The site on this acyl carrier protein from Eubacteriales posed a mixed chemical problem: a helical patch rich in aliphatic side chains lay beside a cluster of carboxylates. A binder had to cover the hydrophobic surface while accommodating the nearby negative charge.

Target sequence: MDRNEILNKLREIFSDKLKIVSNPEMVNESTNLSTDYNIDSMKVISLIVELEELFGISIDSEDITIETLTEVGKLITFIENGK

Starting antibody Fv: VH: QVQLVESGGGLVQPGGSLRLSCAASGFISRASALSWVRQAPGKGLEWVSAIFVLTDVTYYADSVKGRFTISRDNSKNTLYLQMNSLRAEDTAVYYCARSRISRRSAAAFDVWGQGTLVTVSS VL: QSALTQPASVSGSPGQSITISCTGTSSDVRNLDYVSWYQQHPGKAPKLMIYGDSNRPSGVSNRFSGSKSGNTASLTISGLQAGDEADYYCSSPADNFLEVVFGTGTKVEIK

The two are predicted to dock like this:
Amino acid sequence: MDRNEILNKLREIFSDKLKIVSNPEMVNESTNLSTDYNIDSMKVISLIVELEELFGISIDSEDITIETLTEVGKLITFIENGK
Amino acid sequence: QVQLVESGGGLVQPGGSLRLSCAASGFISRASALSWVRQAPGKGLEWVSAIFVLTDVTYYADSVKGRFTISRDNSKNTLYLQMNSLRAEDTAVYYCARSRISRRSAAAFDVWGQGTLVTVSS
Amino acid sequence: QSALTQPASVSGSPGQSITISCTGTSSDVRNLDYVSWYQQHPGKAPKLMIYGDSNRPSGVSNRFSGSKSGNTASLTISGLQAGDEADYYCSSPADNFLEVVFGTGTKVEIK
């Protein structure tokens, strides 16, 4: 799965599942969910759940940071490395 | 491997306070929840409180809200439960437990301590 | 307050299979994807036996199986042994994935 495919799937999560983004096409690798969309702790928990469901990655096997989860470019790289 | 060890239980009078500790050894991912679960003598399990390690957001059972405070010290890998205004119905063995943040295993406590007994009696 | 409903006890003979149910109440029916099950021997901490409705952690015998249909989850113990005599609890998370509701508990007796 290439980075654009991952980005499009993340746009769906942010818009449809988390409902923190109304215009998903505005989301790109420079996006920061904390500063640009004010993601809160409940939505971070939901994000972790949705990432495991969609990408089949085990987030709890690594020492994940809030920055990795909220900086879209870092999140895409994390998903790529997790397959 | 992860191990959890509770301490701080004991005998206390109604209205008193007690602080429980749960020392963790081994790796605990920031995508984990740490919880206190209690069991009154001869009764079932009751979830008390949880903290999400990554953000420190906390949740409490209605029966303890306003009286108990869950916290952790990341530098000591230790979970705490500050219990105030204790009542007889708070008498229980208190366990700390670890769970994952996952739809498939949410609230699945895969690591438990051995428990510490709190007795609230006049 | 709200607890998942379990029978108070279930009994079986050595070698038989038994099933323990776990049901949400009508006022608290939760659309949860997954249920967990715990075994607890007297004086011991609970042990996770099943998570995600039907998954066994490493080290749990395949005699233990879980399933869910509608608002009822089930734990089945096949080939009953004396060591299976214990209390069993189900649990289910709230929508925030941190708050937890336990079942009322079921004592398994070997007769």
């Amino acid at each position: 799965m290439d980075r654009n495919e991952i980005l499009n799937k993340l746009r769906e999560i942010f818009s449809d599942k988390l409902k923190i983004v109304s215009n998903p096409e505005m989301v790109n690798e420079s996006t920061n969910l904390s500063t640009d969309y004010n993601i809160d702790s409940m939505k971070v928990i939901s994000l972790i759940v949705e990432l495991e469901e969609l990408f089949g990655i085990s987030i709890d096997s690594e020492d994940i940071t809030i920055e990795t989860l909220t900086e879209v470019g870092k999140l895409i790289t994390f998903i790529e490395n997790g397959k | 491997q992860v191990q959890l060890v509770e301490s701080g239980g004991g005998l206390v009078q109604p209205g008193g306070s007690l602080r429980l500790s749960c020392a963790a050894s081994g790796f605990i991912s920031r995508a984990s929840a740490l919880s206190w679960v209690r069991q009154a003598p001869g009764k079932g399990l009751e979830w008390v409180s949880a903290i999400f390690v990554l953000t420190d957001v906390t949740y409490y059972a209605d029966s303890v809200k306003g009286r108990f405070t869950i916290s952790r010290d990341n530098s000591k890998n230790t979970l705490y439960l500050q219990m105030n205004s204790l009542r007889a119905e708070d008498t229980a063995v208190y366990y700390c437990a670890r769970s994952r943040i996952s739809r498939r295993s949410a609230a699945a406590f895969d690591v438990w301590g051995q428990g510490t007994l709190v007795t609230v009696s006049s | 307050q709200s607890a998942l409903t379990q029978p108070a006890s279930v009994s079986g003979s050595p070698g038989q299979s038994i099933t323990i149910s776990c049901t949400g109440t009508s006022s608290d029916v939760r659309n949860l994807d997954y249920v967990s099950w715990y075994q607890q021997h007297p004086g011991k901490a609970p042990k996770l036996m099943i998570y995600g409705d039907s998954n066994r952690p490493s080290g749990v015998s395949n005699r233990f199986s879980g399933s869910k249909s509608g608002n009822t989850a089930s734990l089945t113990i096949s080939g009953l042994q004396a060591g299976d005599e214990a209390d069993y609890y189900c649990s289910s998370p709230a929508d925030n994935f941190l708050e937890v509701v336990f079942g009322t508990g079921t004592k398994v007796e070997i007769k």

All structures and outcomes here came from prediction, not measurement, and real binding may differ. Binder residues carry HC or LC for heavy or light chain, and unprefixed residues belong to the target. Numbering runs sequentially along each chain. The parent was the best design at each stage.

At the start, HC Phe52, HC Ile101, LC Phe97 and LC Leu98 covered Ile45, Ile48 and Val49, while heavy-chain arginines paired with the acids.

## Variant 1

Versus the starting design, LC F97Y/L98R was predicted to bind far worse. Both CDR-L3 residues had rested on Ile45, and LC Phe97 also on Val49. The tyrosine found no stable partner and the arginine lay against Met42, suggesting a cost for uncovering the hydrophobic patch.

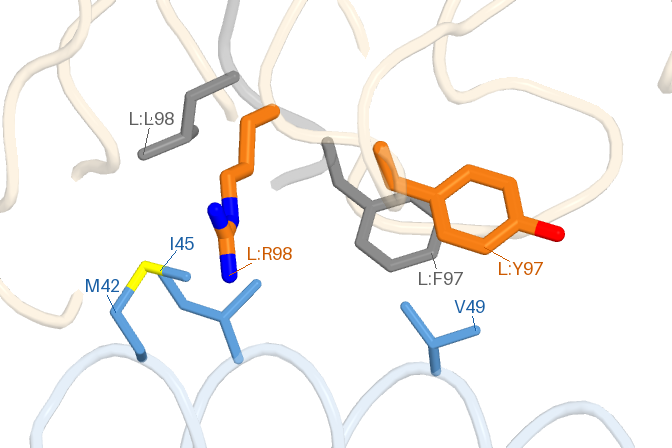
LC F97Y/L98R beside Met42, Ile45 and Val49, with old side chains gray, new ones orange and target residues blue. Here and below, any dashes link polar atoms that lie close in one sampled model; the text follows the consensus of the predictions, so the two can differ.

## Variant 2

With HC F27Y/S29E/F52Y/R100H, predicted binding appeared greatly diminished. HC Tyr52 kept its contacts with Ile45 and Ile48, but HC Tyr27 drifted clear. At Asp60, HC His100 lost the salt bridge and HC Glu29 the backbone hydrogen bond. Removing a cation and adding an acid there probably hurt.

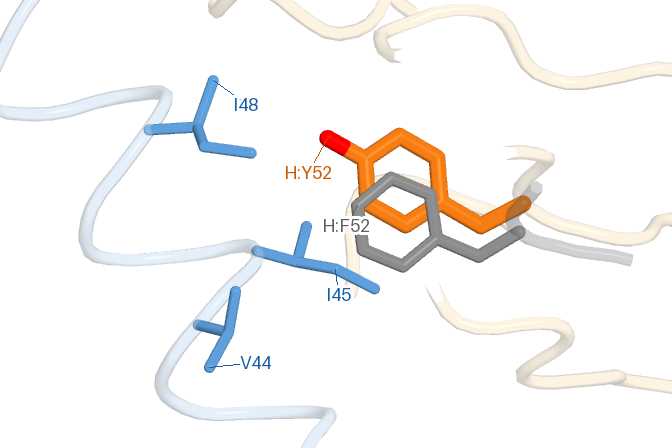
HC F52Y with Val44, Ile45 and Ile48.

## Variant 3

On adopting HC Y59L, the model held the target more tightly, and this variant became the parent. The leucine gave up the tyrosine's contact with Met42, but HC Val57 took it over and HC Thr55 reached Val44, losing its hydrogen bond to Ser41. The smaller side chain may have let CDR-H2 settle against the helix.

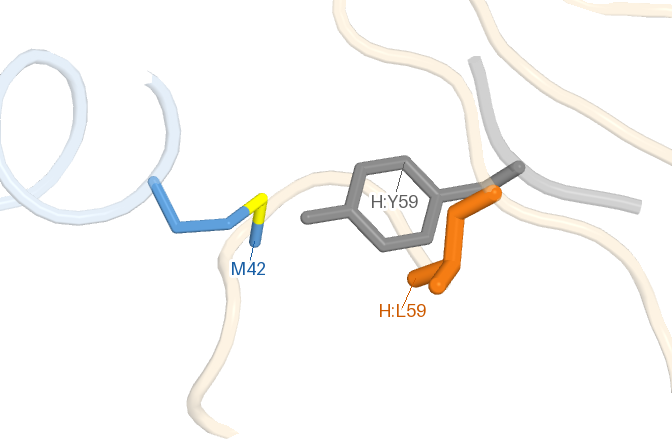
HC Y59L near Met42.

## Variant 4

Following HC R30S/A31V/S105R and LC F97Y, the modelled complex was more stable, and all four were carried forward. HC Arg30 had only grazed the target loop, whereas serine hydrogen-bonded to Asp63 and the Ile64 backbone. HC Arg105 added a salt bridge to Asp60. HC Val31 stayed on Asp60 and LC Tyr97 on Val49. The new polar bonds plausibly helped, though no substitution was isolated.

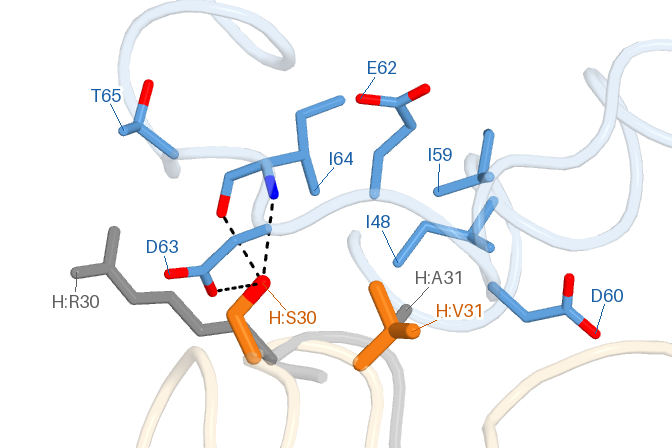
HC R30S/A31V with Ile48, Ile59, Asp60 and Glu62 through Thr65.

## Variant 5

The HC F52L/V57P variant's predicted affinity sank far below the parent's. HC Leu52 kept Ile45 but no longer reached Ile48, and HC Pro57 kept Ser41 but left Met42. Shorter reach and a constrained backbone may both have loosened CDR-H2.

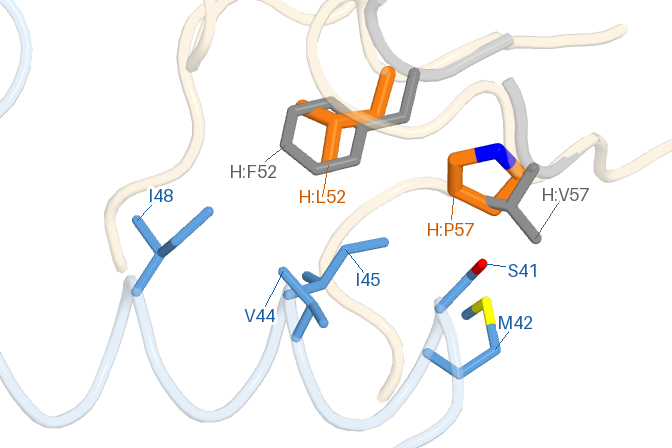
HC F52L/V57P with Ser41, Met42, Val44, Ile45 and Ile48.

## Variant 6

Against the parent, HC V31M/R103E/R105N with LC L98R was expected to bind much worse. HC Met31 extended onto Ile48, Ile59 and Ile64, but HC Phe52 lost Ile48 and LC Arg98 left Ile45. HC Glu103 faced Glu53 with like charge where there had been a salt bridge, and HC Asn105 released Asp60. Repulsion and displaced packing likely outweighed the methionine's new contacts.

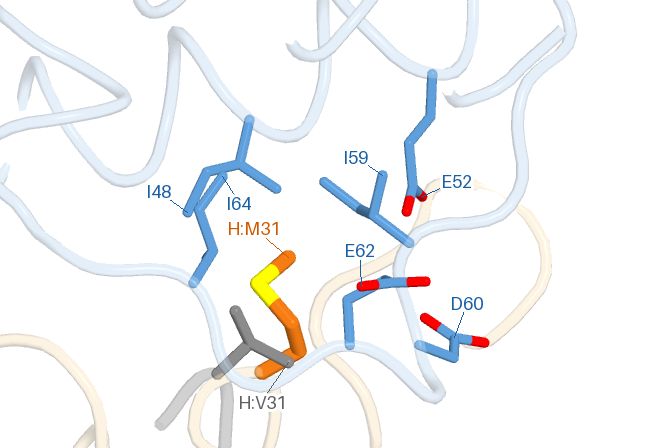
HC V31M with Ile48, Glu52, Ile59, Asp60, Glu62 and Ile64.

## Variant 7

In the presence of HC F27Y, computed binding appeared essentially unaffected, so the parent was kept. The phenylalanine had leaned on Asp63, and the tyrosine hydrogen-bonded to it instead. Such a bond competes with water, which may explain the even trade.

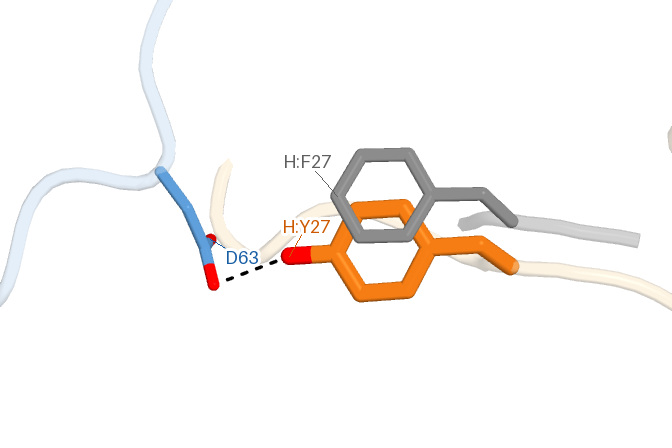
HC F27Y beside Asp63.

## Variant 8

With HC V31F/T55L adopted, the predicted hold on the target was far weaker. HC Phe31 left Asp60 for Ile48, Ile59 and Ile64, and HC Leu55 added Ile66. Meanwhile HC Leu54 lost Ile66, HC Val57 lost Met42 and LC Leu98 lost Ile45. The added bulk seemed to displace other binder residues.

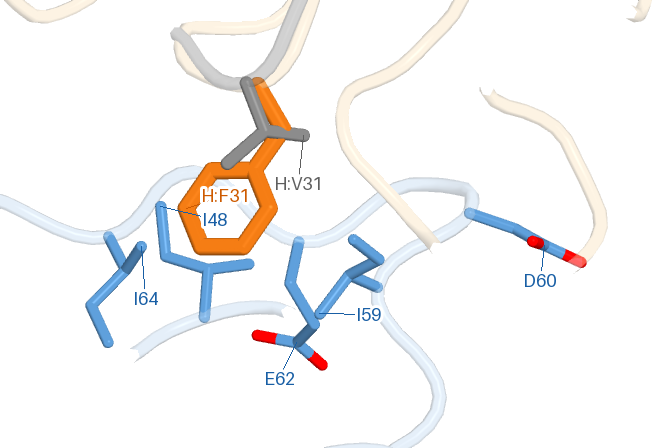
HC V31F with Ile48, Ile59, Asp60, Glu62 and Ile64.

## Variant 9

After HC T55V/V57I/S102D and LC L98H, the computed complex was much less stable. The two CDR-H2 substitutions preserved their contacts, with HC Val55 adding Ile45. However, HC Asp102 put a carboxylate near Glu52 and Asp60, where serine had been neutral, and LC His98 moved from Ile45 to Met42. Either could have contributed.

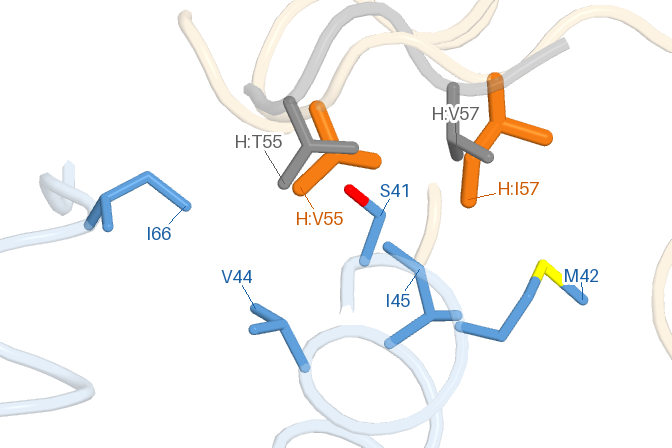
HC T55V/V57I with Ser41, Met42, Val44, Ile45 and Ile66.

## Variant 10

The HC S30R/V57L variant's affinity was predicted to stay about level with the parent's, and it was not kept. HC Arg30 replaced serine's hydrogen bonds to Asp63 with a salt bridge and retained the Ile64 backbone bond. HC Leu57 covered Ser41 and Met42 as valine had. These looked like equivalent exchanges, although LC Leu98 slipped off Ile45.

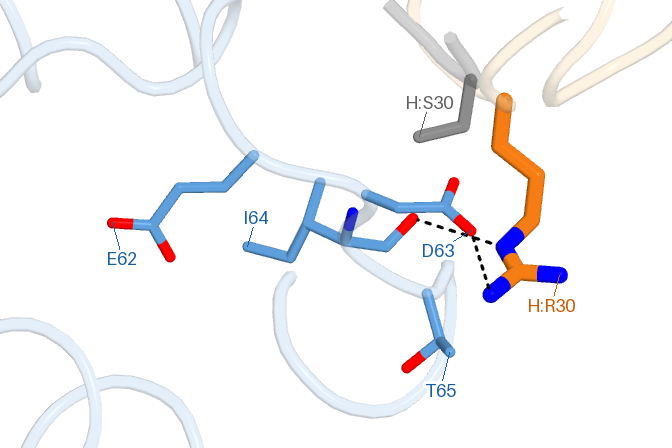
HC S30R with Glu62, Asp63, Ile64 and Thr65.

## Variant 11

Relative to the parent, HC S29R/F52P/R105S with LC N96R bound far worse in the model. HC Arg29 gained a hydrogen bond to the Asp60 backbone, but HC Ser105 dropped its salt bridge, HC Pro52 lost Ile48 and LC Arg96 left Met42. Thinner coverage of the helix was a plausible cause.

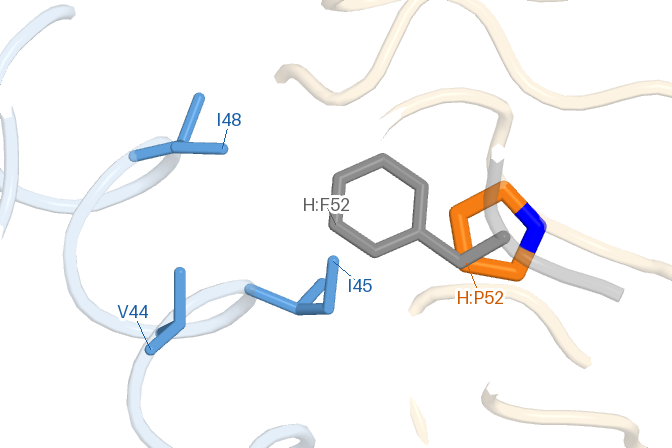
HC F52P with Val44, Ile45 and Ile48.

## Variant 12

With HC S30K/R105S, predicted binding appeared enhanced, making this the new parent. HC Lys30 gave up Asp63, hydrogen-bonded to the backbones of Glu62 and Ile64, and lay along Ile64. Lysine suits such a spot, with an amine for carbonyls and methylenes for packing.

HC Ser105 lost the Asp60 salt bridge, but HC Ser29 now bonded to Asp60, and HC Arg100 gained Glu52. The bridge from HC 105 therefore seemed dispensable.

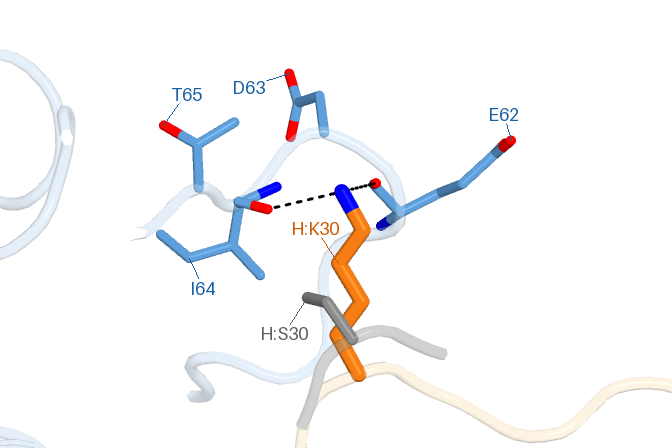
HC S30K with Glu62, Asp63, Ile64 and Thr65.

## Variant 13

Once HC S29N/K30N/R100A and LC Y97L were introduced, the modelled grip was much weaker. HC Ala100 lost the salt bridges to Glu52 and Asp60 and a hydrogen bond to Ser58. HC Asn29 shifted to the Asp60 backbone, HC Asn30 kept only the Ile64 backbone bond, and LC Leu97 scarcely reached Val49. Removing two cations from this acidic region probably contributed.

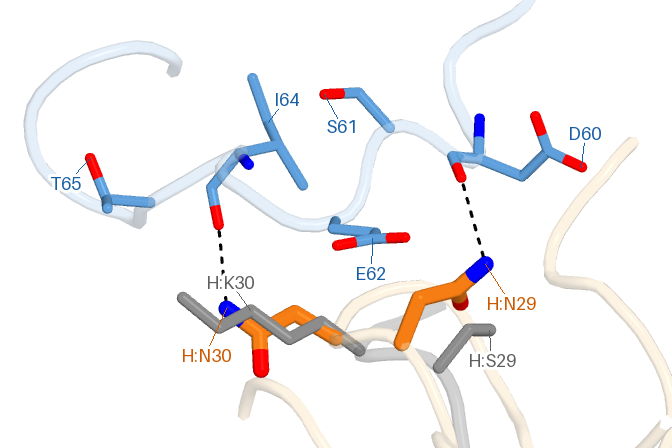
HC S29N/K30N with Asp60, Ser61, Glu62, Ile64 and Thr65.

## Variant 14

Following HC L54A/T55E, the predicted complex was far less stable. HC Ala54 kept Ile66 but lost Thr65, and HC Glu55 exchanged Val44 for a hydrogen bond to Ser41. HC Lys30 also lost both backbone bonds, suggesting that these CDR-H2 residues helped position CDR-H1.

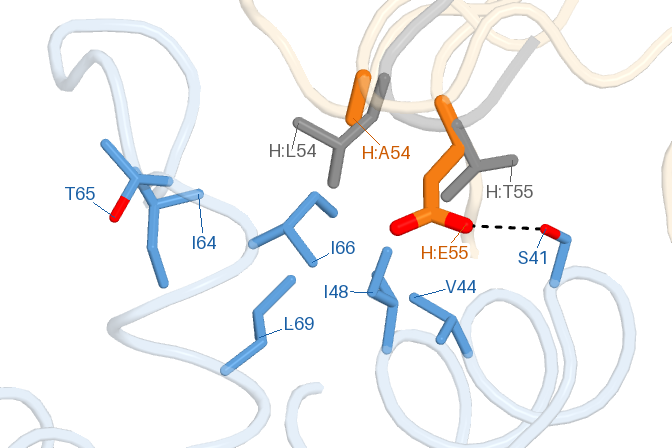
HC L54A/T55E with Ser41, Val44, Ile48, Ile64, Thr65, Ile66 and Leu69.

## Variant 15

The expected affinity of HC K30R/S32Q/L59Y/R100K fell well below the parent's. HC Gln32 gained a hydrogen bond to Asp60, and HC Tyr59 touched Met42 as leucine had. But HC Arg30 lost the backbone bonds, and HC Lys100 held Asp60 without Glu52 or Ser58. Conserving charge was apparently insufficient, perhaps because arginine's broad guanidinium served HC 100 better.

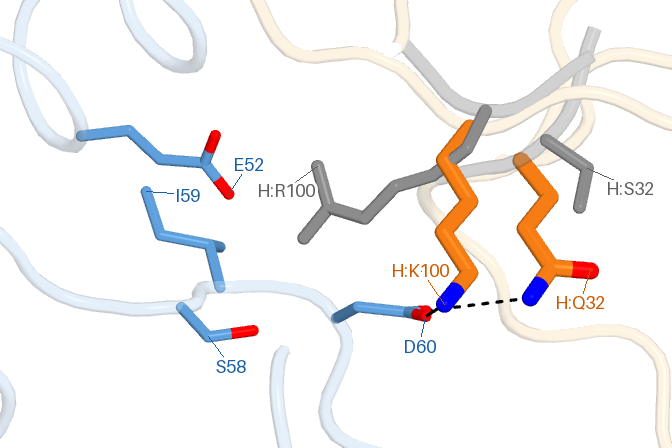
HC S32Q/R100K with Glu52, Ser58, Ile59 and Asp60.

## Variant 16

Versus the parent, HC S29R/S102N was computed to bind far worse. HC Arg29 formed a salt bridge with Asp60, where serine had made a hydrogen bond, and HC 102 remained marginal. HC Arg100 lost Glu52 and Ser58, and HC Lys30 lost Glu62. Another cation at Asp60 may have disturbed the existing network.

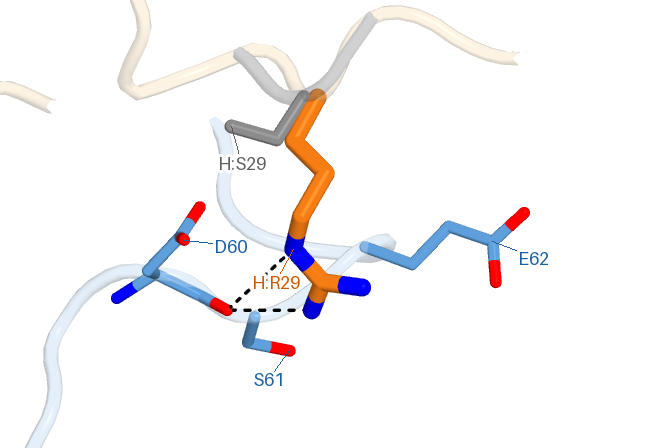
HC S29R with Asp60, Ser61 and Glu62.

## Variant 17

In the presence of HC F52Y and LC L98A, modelled binding was sharply diminished. HC Tyr52 kept Ile45 but exchanged Ile48 for Met42, while LC Ala98 reached neither Met42 nor Ile45. HC Lys30 lost its backbone bonds too. Tyrosine had retained Ile48 in variant 2, so the shift may have reflected the space vacated by the leucine.

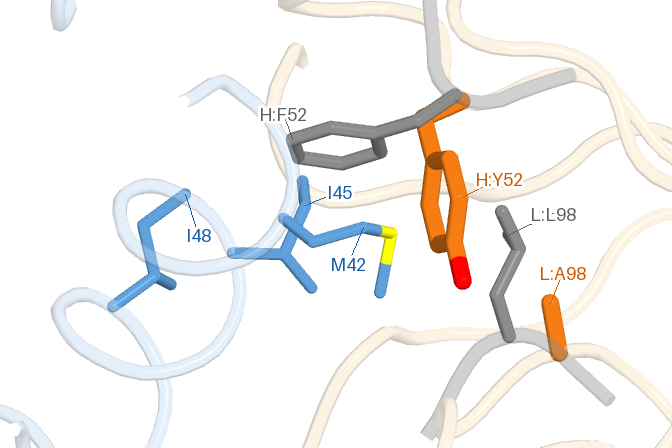
HC F52Y and LC L98A with Met42, Ile45 and Ile48.

## What the predictions favored

Variant 12 was the best overall, with a confidently modelled interface and predicted binding far better than the start. It carried HC R30K/A31V/Y59L and LC F97Y, with HC 105 back at serine.

Final sequence: VH: QVQLVESGGGLVQPGGSLRLSCAASGFISKVSALSWVRQAPGKGLEWVSAIFVLTDVTLYADSVKGRFTISRDNSKNTLYLQMNSLRAEDTAVYYCARSRISRRSAAAFDVWGQGTLVTVSS VL: QSALTQPASVSGSPGQSITISCTGTSSDVRNLDYVSWYQQHPGKAPKLMIYGDSNRPSGVSNRFSGSKSGNTASLTISGLQAGDEADYYCSSPADNYLEVVFGTGTKVEIK

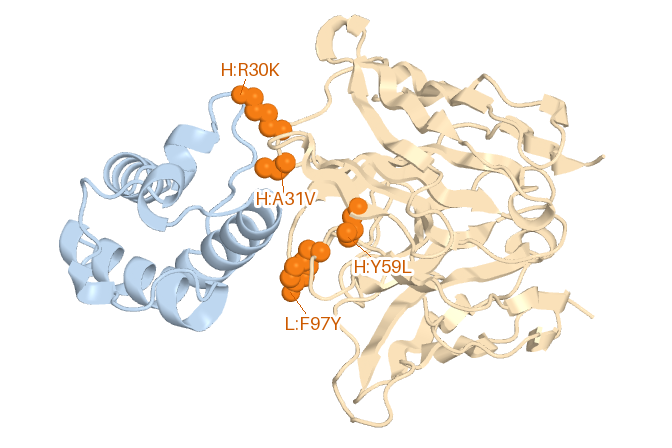
The final complex, with the target pale blue, the binder pale orange and side chains differing from the start as orange spheres.

On the helical patch, the predictions favored nonpolar side chains of fitted size: HC Phe52 across Ile45 and Ile48, HC Ile101 on Ile45, LC Leu98 on Met42 and Ile45, and an aromatic at LC 97 on Val49. In CDR-H2 they favored HC Leu54 and HC Thr55 near Ile66, valine or leucine at HC 57, and leucine over tyrosine at HC 59.

At the acidic edge, they favored well-placed donors: HC Arg100 spanning Glu52 and Asp60, HC Arg103 by Glu53, HC Lys30 on the loop backbone and a small HC Ser29 at Asp60.

They disfavored acids at HC 29, 55, 102 and 103, arginine at HC 29, bulk at HC 31, and replacement of HC Phe52, HC Arg100 or LC Leu98, although each was tested only alongside other substitutions. New contacts were best avoided when they displaced those already holding the helix and loop.